# Side-chain replacements in a minibinder for ribosomal protein uS15

The target was the bacterial small ribosomal subunit protein uS15.

Target sequence: MSLDKGTKEEITKKFQLHEKDTGSADVQIAILTEHITELKEHLKRSPKDQNSRLALLKLVGQRRKLLEYLNSTDTERYKNLIARLNLRK

Starting binder sequence: PNLSRAELIAIRKELLRLLRAILKSGGAEAMALVKEFWSLADIFKEGMRGYMKKNGIPDTPEIQEILTDPDAFVDFLYDEEDFEEFLNQ

Backbone model:
Amino acid sequence: MSLDKGTKEEITKKFQLHEKDTGSADVQIAILTEHITELKEHLKRSPKDQNSRLALLKLVGQRRKLLEYLNSTDTERYKNLIARLNLRK
Amino acid sequence: PNLSRAELIAIRKELLRLLRAILKSGGAEAMALVKEFWSLADIFKEGMRGYMKKNGIPDTPEIQEILTDPDAFVDFLYDEEDFEEFLNQ
Repeated sequence: MSLDKGTKEEITKKFQLHEKDTGSADVQIAILTEHITELKEHLKRSPKDQNSRLALLKLVGQRRKLLEYLNSTDTERYKNLIARLNLRK
Repeated sequence: PNLSRAELIAIRKELLRLLRAILKSGGAEAMALVKEFWSLADIFKEGMRGYMKKNGIPDTPEIQEILTDPDAFVDFLYDEEDFEEFLNQ
């Protein structure tokens, strides 16, 4: 299951640091978070879908790596982003 | 099953080892590791519930989120401070 292009564009606009930002940590983390949410909703309906269970683990790991990077380089941006996305510390 | 403090610590370390292996793997190897991970995670969660009962740890909304939301569960595994706080309540 993948996130559709329109949703990615909407999230990019909300979290971009400037008009041409399509790849900052903030944008990437926001897109990952939405994708994880969709996977979690899918897994409520299809709990035994092993491909989705694998994808969930990979996306959470990817998001955590980016969050660790952001926290190490700009702690205030990190704090702002986790608050905006309702993420755990 | 009632798991001891030491058993919970050991199982968390094995779960983290599996997560790291999953992130580095692909194909059939990743799928086998994912099955192993979630099987061990179920044992860990039941062990957490038993540990809570034995030690009088309250079943707070935060703990229920960890036990029921796979996103929150994985973040809890990565966060050694949260795990130590849970054990030391």

Every structure and outcome described here came from a model, and none was checked by experiment.

## 1. D71F and D75E

The first variant combined D71F and D75E in binder helix 4 and was computed to be neutral. Asp71 had formed salt bridges with the target's Lys40 and Arg63. Phe71 exchanged them for wider nonpolar contact, reaching target Leu39, Leu43, Leu56 and Val60. Glu75 kept the bridge to target Arg63 but lost that to Arg64. Added packing may have offset lost charge pairing. The starting design remained the parent sequence.

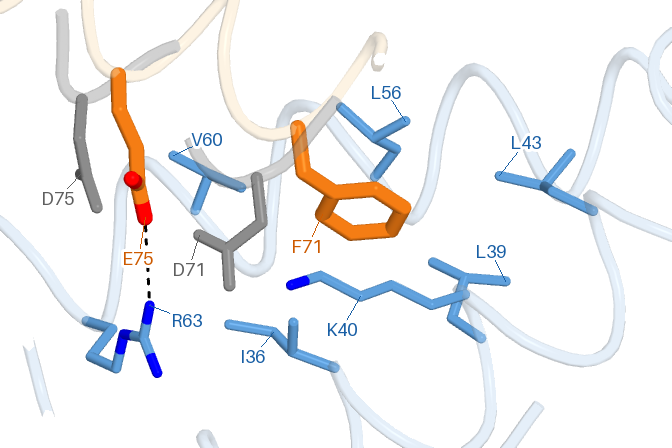
D71F and D75E near target Lys40, Leu43, Val60 and Arg63, with old side chains gray, new ones orange and target residues blue. Each close-up shows one of several predicted models, with close polar atoms joined by dashes; some don't hold up in repeat predictions, and the text doesn't count them.

## 2. S25W and P70L

With S25W in a loop and P70L in helix 4, the binder was about as likely to bind, by the model. Trp25 only grazed target Lys58, as the serine had, so its bulk found little use. Leu70 stayed against target Leu56 while trading Lys40 for Leu57, apparently an even exchange. Neither replacement was kept.

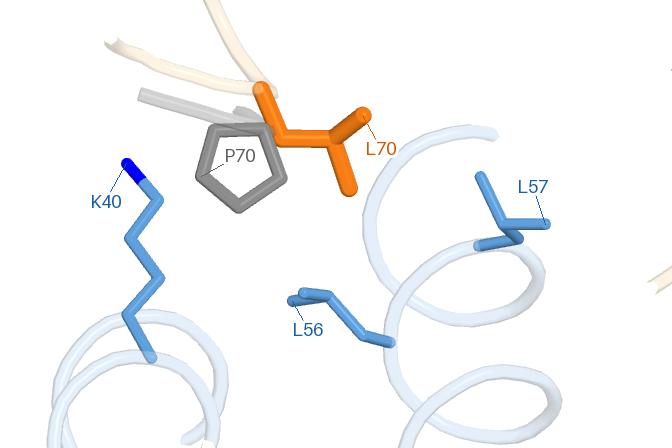
P70L beside target Lys40, Leu56 and Leu57.

## 3. A30W

A30W, alone in helix 2, brought no predicted change and was set aside. Ala30 had rested against target Leu54, and the indole also reached Gln50 and Asn51. However, the binder's neighboring Met31 lost its own contact with Leu54, suggesting that the ring partly took over surface already covered.

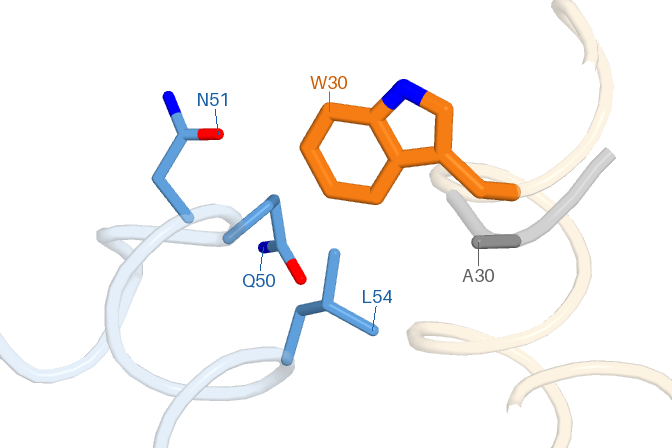
A30W with target Gln50, Asn51 and Leu54.

## 4. D75E and D82E

Lengthening two acidic side chains, through D75E in helix 4 and D82E in helix 5, produced a predicted gain. Glu75 preserved the salt bridges to target Arg63 and Arg64. Glu82 held target Arg88 but released Lys89, and the binder's Glu65 also paired with Arg88. The extra reach may have suited this basic patch, although neither replacement could be credited alone. This variant became the parent sequence.

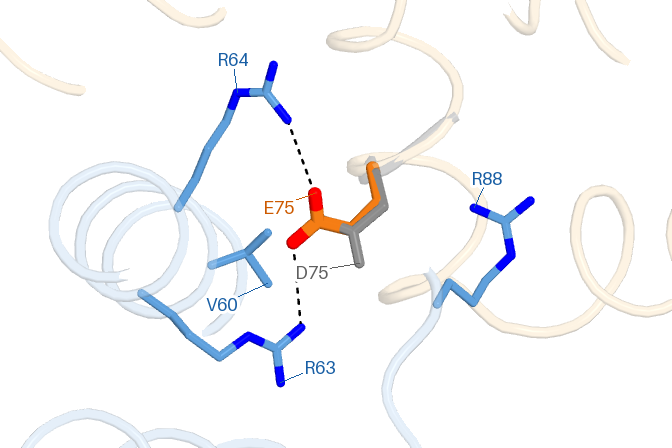
D75E among target Val60, Arg63, Arg64 and Arg88.

## 5. V34T and E75L

V34T in helix 2, together with E75L, was computed to make little difference. Threonine, similar in shape to valine, still touched target Arg53 and Leu54. Leu75 gave up the bridges to target Arg63 and Arg64 and lay against Val60, so nonpolar contact may have compensated for the missing charge. The parent sequence was retained.

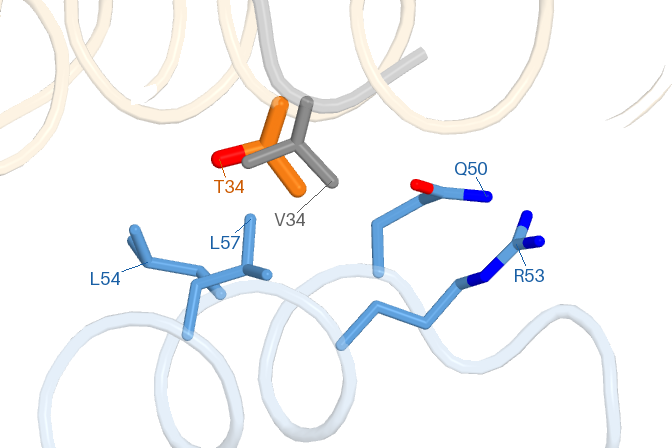
V34T near target Gln50, Arg53, Leu54 and Leu57.

## 6. V74E

By the model, V74E in helix 4 left the chance of binding about the same. Val74 had touched target Val60. The glutamate kept that contact, reached Leu57 and hydrogen-bonded to the backbone of target Gly61. The cost of placing a charge against nonpolar residues perhaps canceled those additions, and valine stayed.

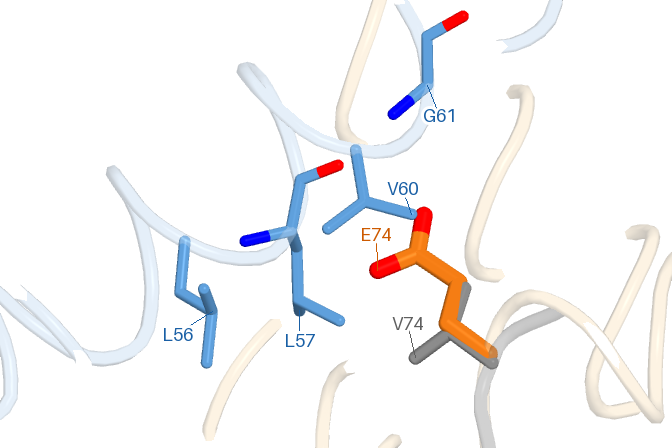
V74E alongside target Leu56, Leu57, Val60 and Gly61.

## 7. E62N and D71E

The pairing of E62N in helix 3 with D71E was computed to be favorable. Glu62 had made no lasting contact, whereas Asn62 hydrogen-bonded to target Arg88, which the binder's Ala72 now touched too. Glu71 maintained the aspartate's contact with target Ile36 and its bridges to Lys40 and Arg63. Either the fuller grip on Arg88 or the longer acid could have helped. Both replacements entered the parent sequence.

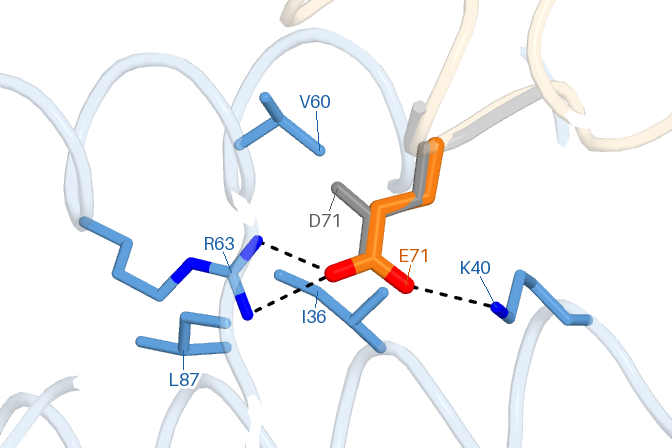
D71E with target Ile36, Lys40, Val60, Arg63 and Leu87.

## 8. E71K and D79W

Next came E71K with the loop replacement D79W, and the result was a large predicted loss. The model could not place this binder reliably, so its new contacts were unknown. Glu71 had paired with target Lys40 and Arg63, making repulsion of a lysine plausible. Asp79 had only brushed target Arg64 and Lys89, but the tryptophan might also have contributed. Both were dropped.

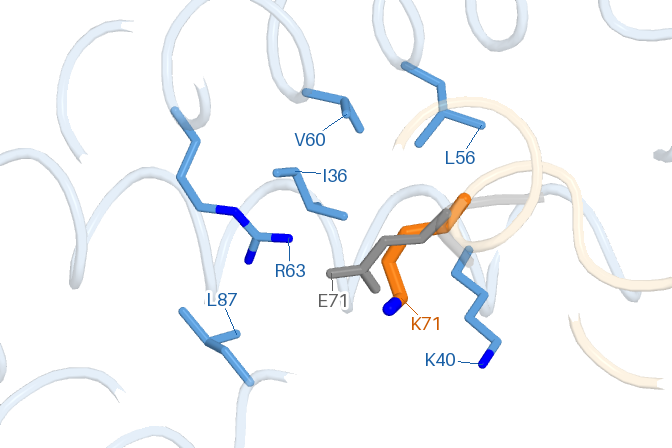
E71K shown with target Ile36, Lys40 and Arg63.

## 9. L23K and E71R

A variant carrying L23K in helix 1 and E71R was far less likely to bind, by the model. Arg71 still touched target Ile36, but the salt bridges were gone and its positive charge sat near target Lys40, Arg63 and Arg88. Lys23 lost the leucine's contact with target Lys58 and found no stable partner. Repulsion at position 71 would fit this variant and the previous one, though neither isolated it. The parent sequence stood.

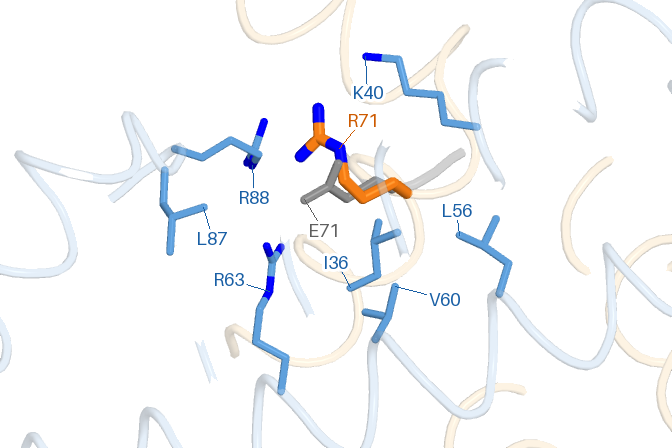
E71R amid target Ile36, Lys40, Arg63 and Arg88.

## 10. V34L and Y78N

Neither a gain nor a loss was predicted for V34L with Y78N, and they were not adopted. Leu34 extended the valine's contacts to target Gln50 and Leu57. In helix 4, Asn78 preserved both the contact and the backbone hydrogen bond with target Arg64, suggesting that the aromatic ring was dispensable in this setting.

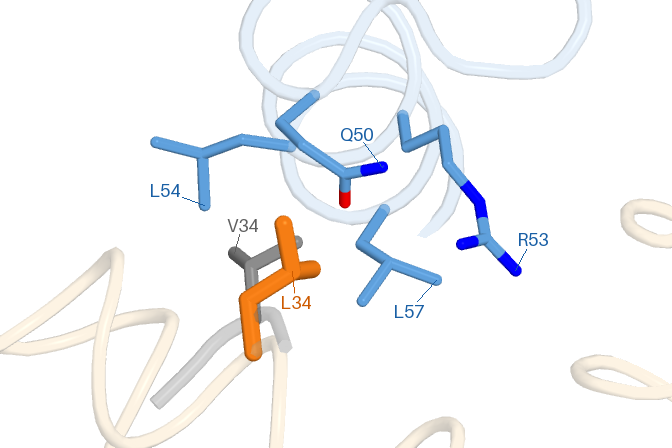
V34L beside target Gln50, Arg53, Leu54 and Leu57.

## 11. A72F and E75I

Two helix 4 replacements, A72F and E75I, were together computed to be neutral. Phe72 met target Arg88 just as alanine had. Ile75 lost the bridges to target Arg63 and Arg64 and only skimmed the surface. The contacts did not explain why this was tolerated, but the result echoed the variant with Leu75. The parent sequence was unchanged.

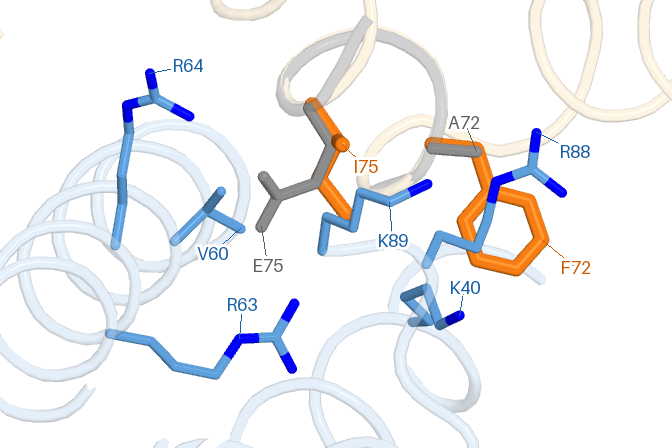
A72F and E75I near target Val60, Arg63, Arg64 and Arg88.

## 12. F37V and P70Y

Combining F37V in helix 2 with P70Y was computed to be unfavorable. Val37 still touched target Leu57, and Tyr70 added target Leu43 to the proline's contact with Leu56. Elsewhere, binder Met31 lost target Asn51 and binder Val34 lost target Arg53. The smaller valine may have covered Leu57 less well, or the tyrosine may have shifted the fit. Neither was carried forward.

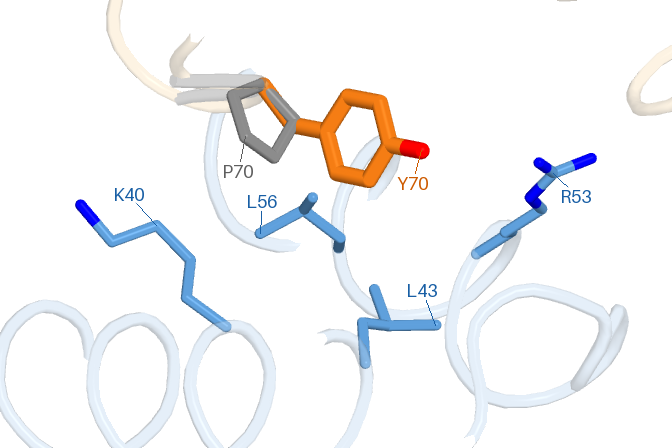
P70Y with target Lys40, Leu43, Arg53 and Leu56.

## 13. V34S

On its own, V34S made the binder more likely to bind, by the model. Ser34 kept target Leu54 but no longer touched Arg53. Farther away, binder Ile22 met target Lys58, and binder Leu23 and Tyr78 reached target Gly61, although Tyr78 lost its backbone hydrogen bond to Arg64. A smaller residue may have let the helices settle in a way that valine, threonine and leucine did not; the local contacts alone offered no explanation. Ser34 joined the parent sequence.

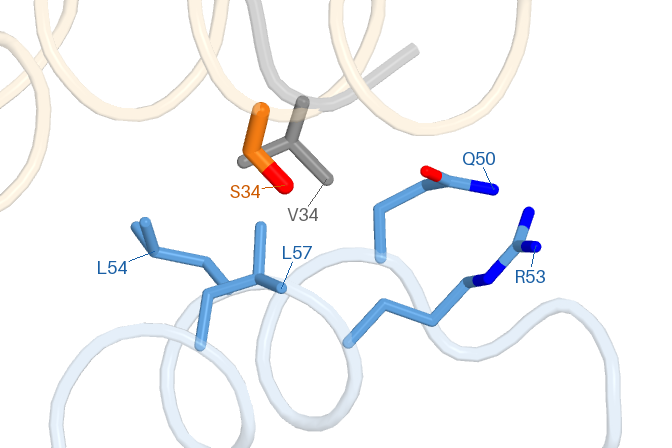
V34S next to target Gln50, Arg53, Leu54 and Leu57.

## 14. N62E and D69Y

The reversion N62E, made with the loop replacement D69Y, led to a predicted loss. Position 62 no longer hydrogen-bonded to target Arg88, and binder Glu65 and Ile66 also lost that arginine. Tyr69 touched target Lys44 in place of the aspartate's salt bridge to Lys40. Disruption at either basic site could have been responsible, and the parent sequence kept Asn62 and Asp69.

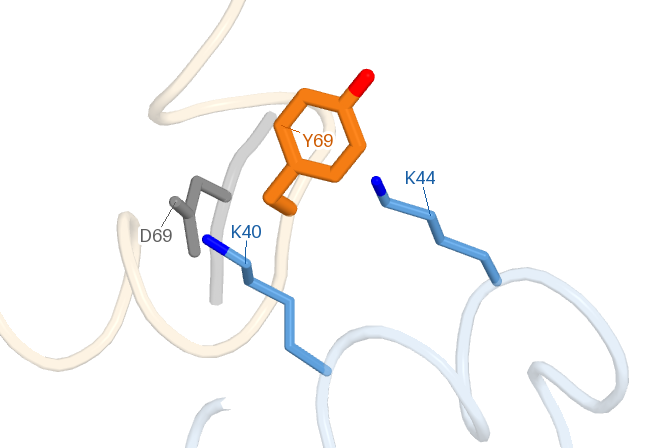
D69Y near target Lys40 and Lys44.

## 15. L23E and M31Q

For L23E with M31Q, the computed effect was negligible. Glu23 exchanged the leucine's contacts with target Lys58 and Gly61 for a salt bridge to Lys65. In helix 2, Gln31 lost target Gln50, stayed against Leu54 and hydrogen-bonded to Asn51. Polar interactions seemed to substitute for the lost packing. Neither replacement was retained.

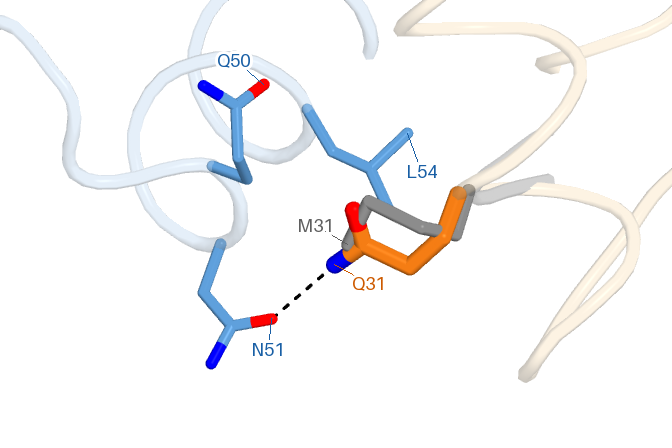
M31Q beside target Gln50, Asn51 and Leu54.

## 16. A30L and V74W

Enlarging two side chains through A30L and V74W left the binder no more or less likely to bind, by the model. Leu30 touched target Leu54, as alanine had. Trp74 spread beyond target Val60 to Leu57, Gly61 and Arg64 and hydrogen-bonded to the Leu57 backbone. Perhaps offsetting this, binder Ile22 and Ser25 lost target Lys58, and binder Ile66 lost target Arg88. The parent sequence stayed as it was.

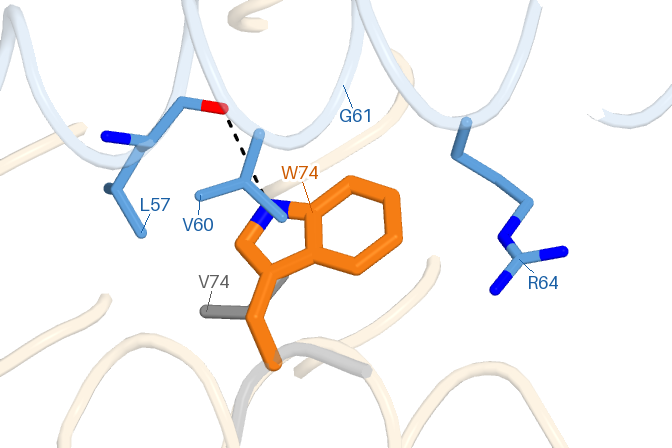
V74W with target Leu57, Val60, Gly61 and Arg64.

## What the predictions favored for uS15

The best design was variant 13, which carried V34S, E62N, D71E, D75E and D82E. By the model, it was far more likely to bind than the starting design, and its interface was predicted with confidence.

Final binder sequence: PNLSRAELIAIRKELLRLLRAILKSGGAEAMALSKEFWSLADIFKEGMRGYMKKNGIPDTPNIQEILTDPEAFVEFLYDEEEFEEFLNQ

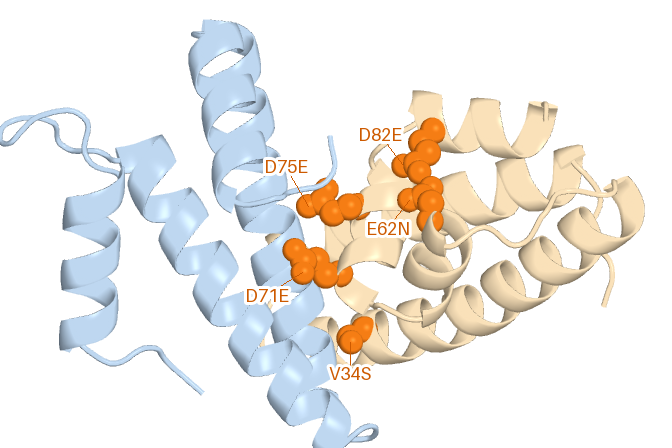
The final complex, with the target pale blue, the binder pale orange and side chains that differ from the start as orange spheres.

The predictions favored acidic and polar side chains facing the target's basic residues. Binder Asp69 and Glu71 paired with target Lys40, and Glu71 also with Arg63. Binder Asn62 offered target Arg88 a hydrogen bond, supported by salt bridges from Glu65 and Glu82. Binder Glu75 bridged target Arg63 and Arg64, although variants with leucine or isoleucine there fared about as well.

Along the target's nonpolar stripe of Leu54, Leu56, Leu57 and Val60, the favored design placed its own Leu19, Ala30, Met31, Phe37, Trp38, Pro70 and Val74, with a small serine preferred at position 34. Variants with extra bulk at binder positions 30, 72 or 74 brought no predicted gain, even when they touched more of the target.

The predictions argued most strongly against a positive charge at binder position 71, a feature of both large losses, though always alongside another replacement. They also disfavored giving up Asn62 and Asp69 together, and shrinking Phe37 while enlarging Pro70. Overall, they favored matched charges around a snug nonpolar center.